Researcher: The target is the ferrous iron transporter FeoA-like domain-containing protein from Chloroflexota.

Target sequence: MVLIDAECGQSVRIISYTGGHGVISKLRQLSLMPGDSVQIVKKAPLRGPVLIESQGRSVALGRGIAARVQVEVI

Starting minibinder: GEFYSEEERIELYVEYVRKWLGGEGEIEFEVELDEDFLEITVYIKNPDGEITEIIFLFDRYNKDLEDILEFLEENQ

This is the structural model for those sequences.
């Protein structure tokens, strides 16, 4: 499933993602790589970003990015 | 008609973030703009001195931010 469809409170593992080179590089810089686990913390209203937590860092990914991140619930 | 500059758009979004987080604490932010993404790093200084950091990442080829900005502009 894609990250945008995960529910608040769930923990998911990143399987893969696509995007422009800059987006992919930034995700890796933020330690959001295939195999990493993240927790869904919040979804902003009005189709806003998805707030996740990974390794003590809070990251909010816009919908265009979150829709291209494949995950599995763990 | 009128258009918002990139700086004005970011300021509108930061104000939205203040409301989303409950309007508490001082907020500072940093912006990184690339050809593929917009990154906004938000720092919230709580009254007890702790700092909460949230990194916002948006794709520049999608309208993620525009939908939020349109809502904020309509509700000013």
């Amino acid at each position: 499933m894609v990250l945008i469809d995960a529910e608040c409170g769930q923990s998911v593992r990143i399987i893969s993602y696509t995007g422009g080179h800059g987006v992919i590089s930034k995700l890796r810089q933020l330690s959001l790589m295939p195999g990493d686990s993240v927790q869904i913390v919040k979804k902003a209203p009005l189709r806003g970003p998805v707030l996740i937590e990974s390794q003590g860092r809070s990251v909010a990914l816009g919908r265009g990015i979150a829709a291209r991140v494949q995950v599995e619930v763990i | 008609g009128e258009f918002y500059s990139e700086e004005e758009r970011i300021e509108l979004y930061v104000e939205y973030v203040r409301k989303w987080l409950g309007g508490e604490g001082e907020i500072e932010f940093e912006v990184e703009l690339d050809e593929d993404f917009l990154e906004i790093t938000v720092y919230i200084k709580n009254p007890d001195g702790e700092i909460t950091e949230i990194i916002f990442l948006f794709d520049r080829y999608n309208k993620d931010l525009e939908d939020i900005l349109e809502f904020l502009e309509e509700n000013q």

Modeller: All structures and binding changes here are computed predictions, not observations.

Researcher: The first trial makes D34E, E39K and F71Y in the binder. D34 grazes target G22, E39 forms a salt bridge with target K26, and F71 rests on target L46. Does affinity improve?

Modeller: No, predicted affinity is about equal, so the starting design remains the baseline. E34 has no steady contact, K39 puts a like charge beside target K26, and Y71 reaches target P45 as well as L46. Extra packing may offset the repulsion.

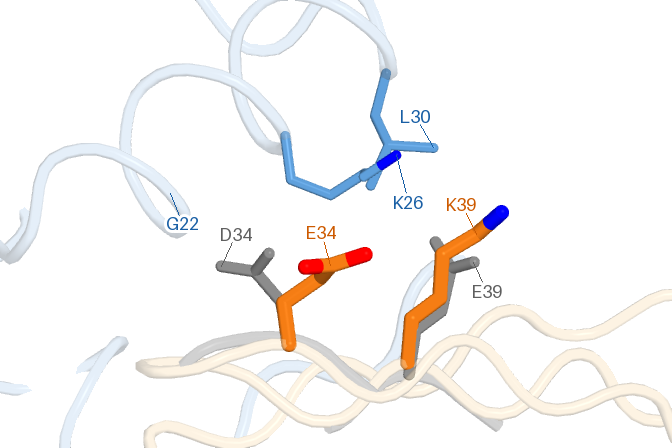
Binder mutations E39K and D34E near target G22, K26 and L30, with old side chains gray, new ones orange and target residues blue. These views use one predicted model apiece and draw its polar contacts as dashes; the text goes by what most predictions agree on, which may be fewer bonds.

Researcher: How do W20F, E39Q and N62P alter recognition? Helix residue W20 covers target K42 through P45 and L51, E39 pairs with target K26, and N62 touches target G64.

Modeller: Predicted recognition is essentially unchanged, and the baseline stays. The smaller F20 retains target K42 and A44, Q39 hydrogen-bonds to target K26, and P62 loses contact. New contacts elsewhere, including binder D67 with target R63, may compensate.

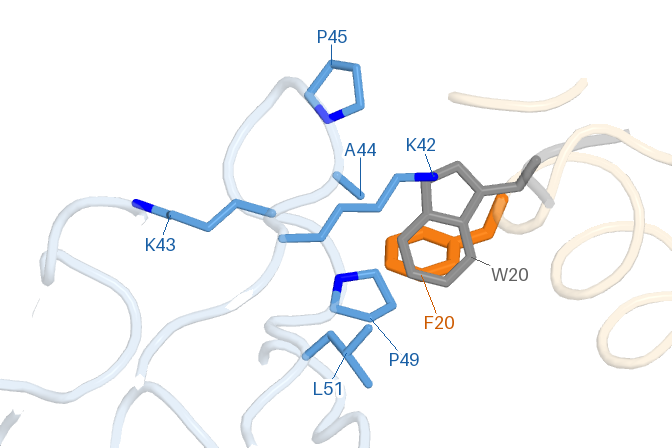
W20F beside target K42, K43, A44, P45, P49 and L51.

Researcher: Y16 lies against target P45 and hydrogen-bonds to its backbone, K63 has no steady partner, and F71 touches target L46. Does binding go up, down or stay flat with Y16F, K63E and F71Y?

Modeller: Up, in the prediction, and this becomes the baseline. F16 settles on target A44 and P49, Y71 on target P45, and E63 brushes target R63 and G64. The rings may fit this nonpolar patch better, and an acid plausibly suits the nearby arginine, but no mutation can be credited alone.

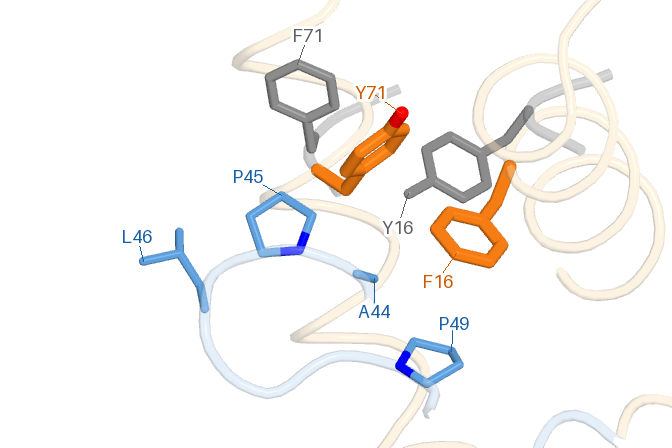
Y16F and F71Y with target A44, P45, L46 and P49.

Researcher: E70, in the binder's second helix, leans on target L46. Should I expect E70R to change binding?

Modeller: Yes, for the better according to the model, so it is carried forward. R70 keeps that packing and adds a hydrogen bond to the backbone of target L46. Arginine can donate to a backbone carbonyl where glutamate cannot, which probably explains the gain.

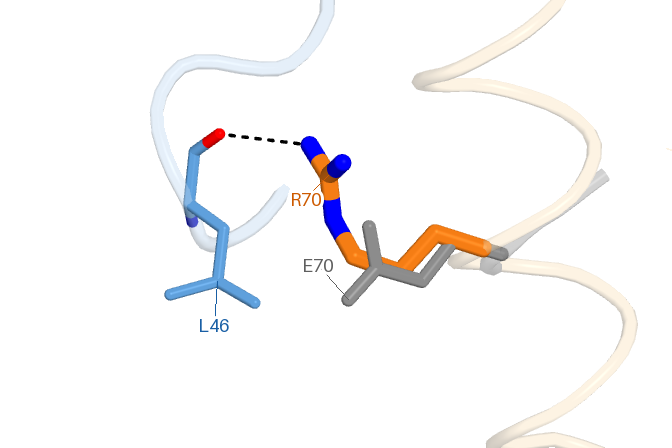
E70R beside target L46.

Researcher: L57, on the binder's third strand, touches target K26 and L61 and makes backbone hydrogen bonds with target A60 and G62. Does L57W give better affinity?

Modeller: No, predicted affinity is far poorer, and L57 stays. W57 keeps those contacts and adds target L30 and I65, but binder D36 loses its hold on target G20, H21 and G22. The bulky ring may push that loop away.

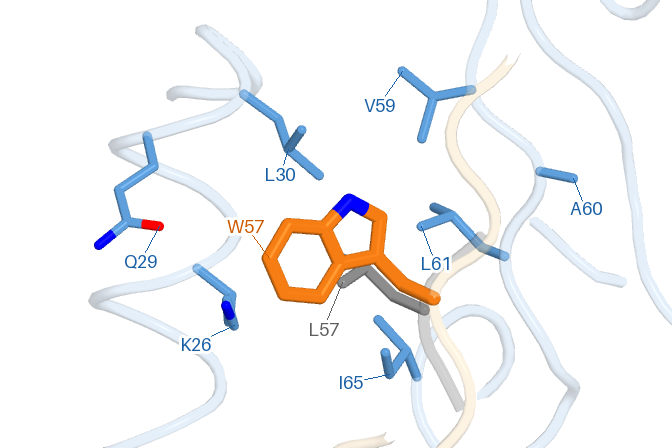
L57W among target K26, Q29, L30, V59, A60, L61 and I65.

Researcher: On the same strand, I55 meets target L30, and its backbone pairs with target S58 and A60. How does I55V alter recognition?

Modeller: It is about the same in the model, so I55 stays. Valine preserves all these contacts, suggesting that isoleucine's extra carbon contributes little.

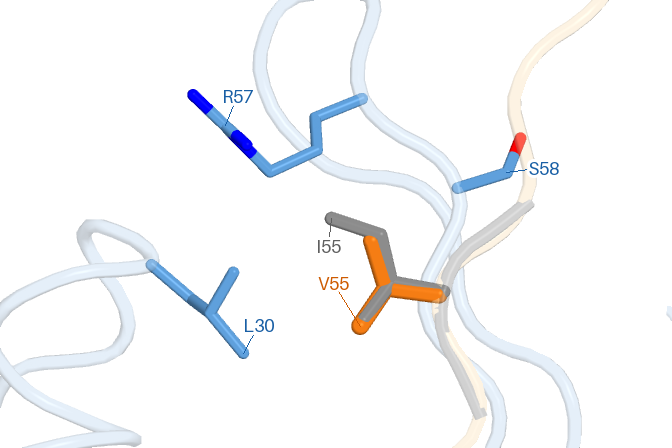
I55V near target L30, R57 and S58.

Researcher: F58 sits against target P49 and G62. Up, down or flat for F58W?

Modeller: Predicted binding is flat, and the baseline holds. W58 touches the same two residues, while binder F37 and D64 shed some contacts. The larger ring seems to fit without adding anything useful.

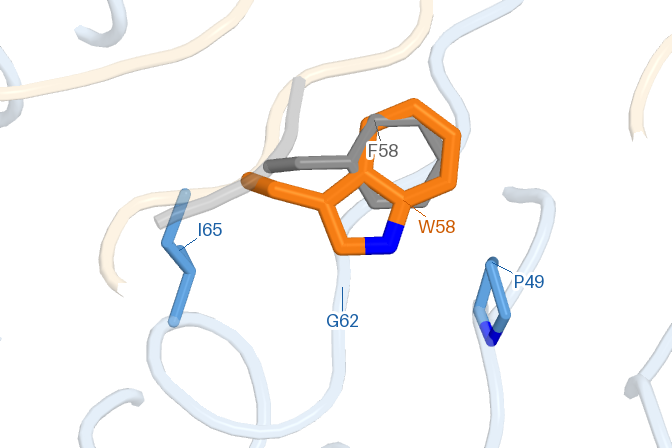
F58W with target P49, G62 and I65.

Researcher: F16, in the first helix, contacts target A44 and P49. Would F16H leave binding intact?

Modeller: No, it is predicted to weaken, so F16 is retained. H16 keeps only target P49, and binder W20 slips off target K43 and A44. A smaller, more polar ring probably covers this hydrophobic patch less well.

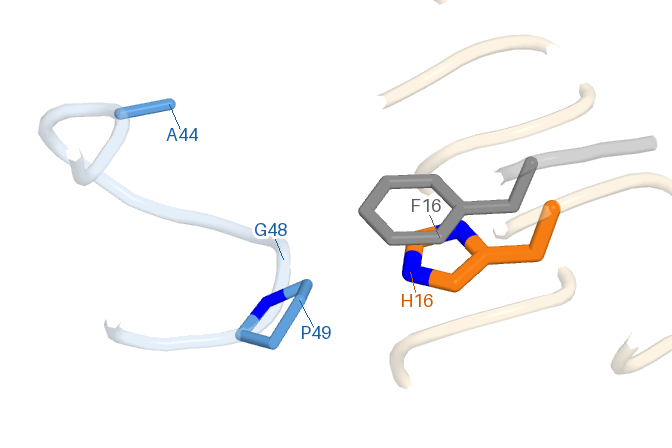
F16H beside target A44, G48 and P49.

Researcher: In the third strand, E53 only skims target S58, and D59 touches target G64. Do E53K and D59T improve affinity?

Modeller: Yes, predicted affinity improves, making this the baseline. K53 remains peripheral, T59 reaches target I65 as well as G64, and binder E63 gains a salt bridge with target R68. Threonine may suit a hydrophobic neighbour better than aspartate does, though the two mutations are not separated.

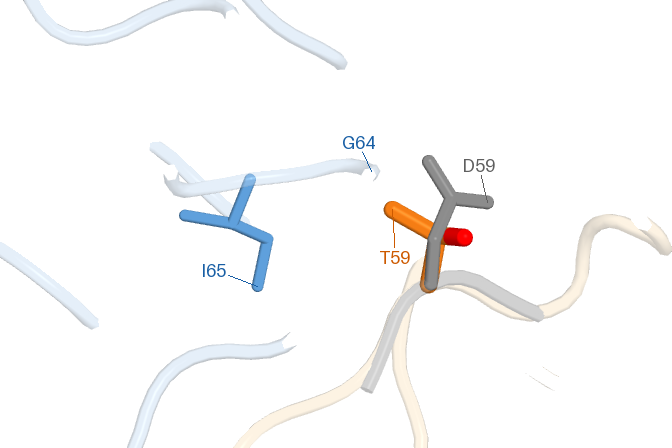
D59T against target G64 and I65.

Researcher: Binder L12, G23 and Y61 make no steady target contact. How do L12I, G23P and Y61G affect recognition?

Modeller: Modelled recognition barely moves, and none is adopted. The replacements also stay clear of the target. Binder E63 loses its bridge to target R68, while binder I68 picks up target P49.

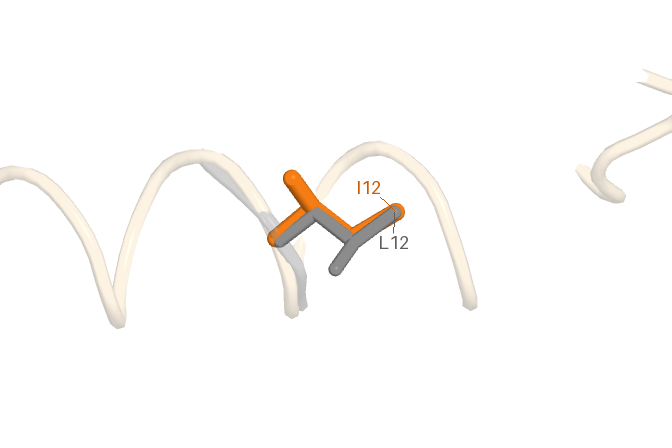
L12I, with no target residue close enough to draw.

Researcher: V42 is off the interface, while I55 touches target L30 and pairs with the target strand. Up, down or flat for V42A with I55T?

Modeller: Flat by prediction, leaving the baseline in place. A42 makes no contact, and T55 keeps the packing and backbone bonds. Threonine is branched like isoleucine, which probably suits the strand.

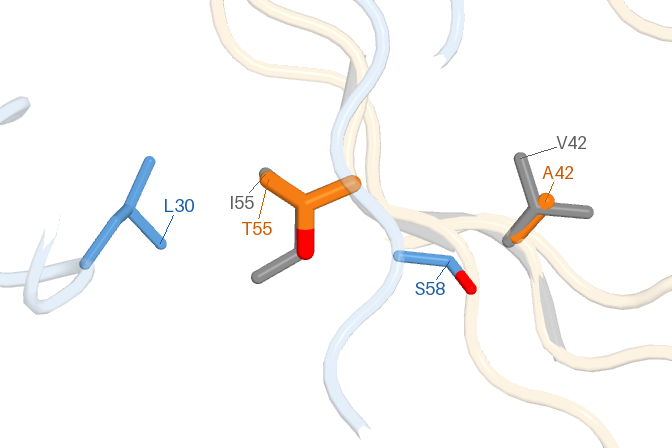
I55T and V42A, shown with target L30 and S58.

Researcher: Should R9Y, K45R and I55T change binding? Of the old residues, only I55 contacts the target, at L30, S58 and A60.

Modeller: The predicted change is for the worse, so they are dropped. T55 keeps its contacts, and Y9 and R45 make none, yet binder D36, F37 and D64 each lose one. An indirect shift is possible, but the cause is unclear.

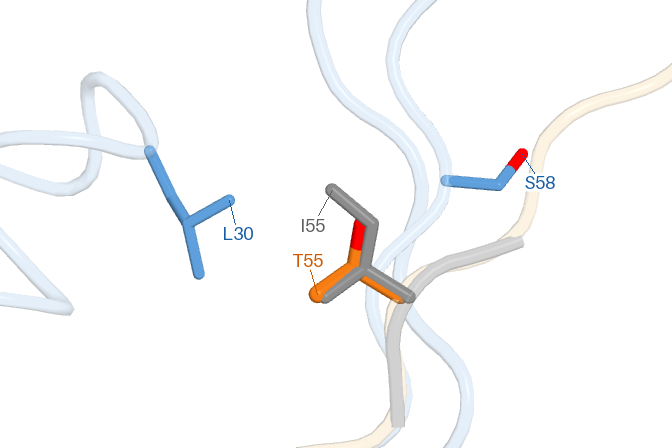
I55T near target L30 and S58.

Researcher: E26, on the binder's first strand, has no steady target partner. Does E26D raise affinity?

Modeller: No, computed affinity is about equal, and E26 stays. D26 keeps the charge and likewise makes no contact.

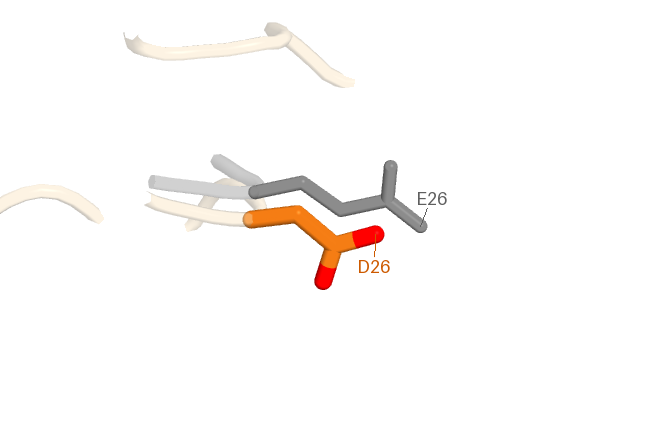
E26D, with no target residue close enough to draw.

Researcher: How do E28T and V42A, two strand positions without steady target contacts, alter recognition?

Modeller: No real change is predicted, so the baseline stands. Neither new residue engages the target. Binder W20 trades packing on target P49 for a backbone hydrogen bond to target K42.

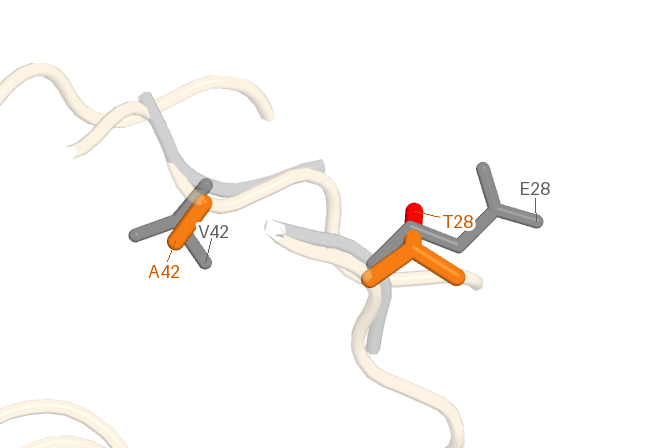
E28T and V42A, with no target residue close enough to draw.

Researcher: What about I55T alone, where isoleucine contacts target L30, S58 and A60: up, down or flat?

Modeller: Flat in the model, and I55 remains. With every contact preserved, as with valine, backbone pairing seems to matter more here than hydrophobic bulk. It also suggests that the earlier decline involves R9Y, K45R or both.

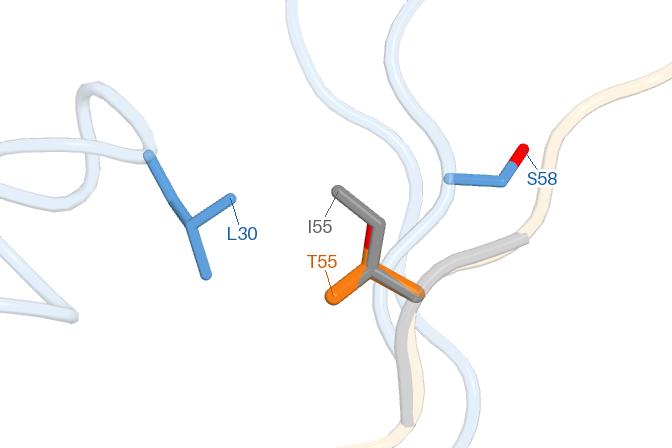
I55T beside target L30 and S58.

Researcher: Would L12I, K19E and I55T leave binding intact? L12 and K19 lack steady contacts, and I55 has its usual partners, target L30, S58 and A60.

Modeller: No, predicted binding worsens, and the baseline is kept. I12 and E19 make no contacts, and T55 retains its own. Binder E63 loses target R68, but that also happens without penalty in the other L12I trial. K19E is a suspect, though it is not isolated and the contacts offer no clear explanation.

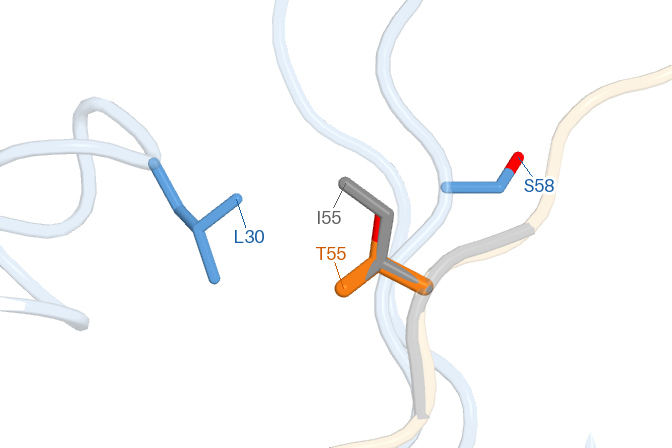
I55T with target L30 and S58.

Researcher: Which design is best overall?

Modeller: The one carrying Y16F, E53K, D59T, K63E, E70R and F71Y. It is predicted to bind far better than the start, with a confidently modelled interface.

Its sequence: GEFYSEEERIELYVEFVRKWLGGEGEIEFEVELDEDFLEITVYIKNPDGEITKIIFLFTRYNEDLEDILRYLEENQ

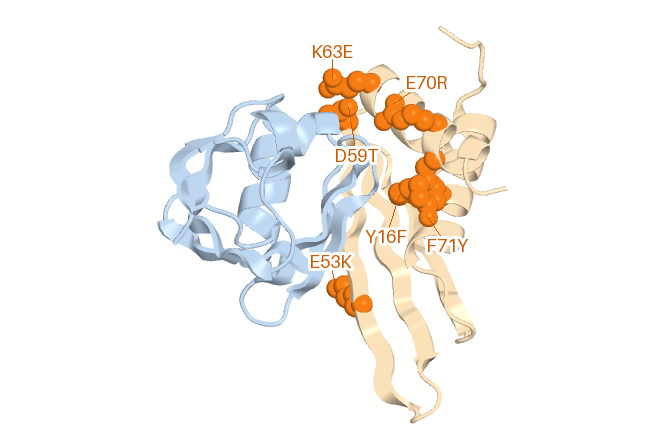
The whole final complex, with the target pale blue, the binder pale orange and side chains that differ from the start as orange spheres.

Researcher: What does this target want from a binder?

Modeller: The predictions favor a strand whose backbone, at binder positions 55 and 57, pairs with target S58, A60 and G62. Position 55 accepts isoleucine, valine or threonine, 57 prefers leucine to tryptophan, and 58 takes phenylalanine or tryptophan.

Around target A44 to P49, they favor aromatic packing from binder F16, W20 and Y71, with binder R70 hydrogen-bonding to the backbone of target L46. The best design also sets T59 against target I65 and anchors D36 on the backbone of target H21 and G22. Its acids meet the target's positive charges, E32 and E39 at K26, D67 at R63 and E63 at R68, although the individual worth of these bridges is unproven.

The predictions argue against crowding binder position 57, putting histidine at 16, or assuming that residues away from the interface can be changed freely.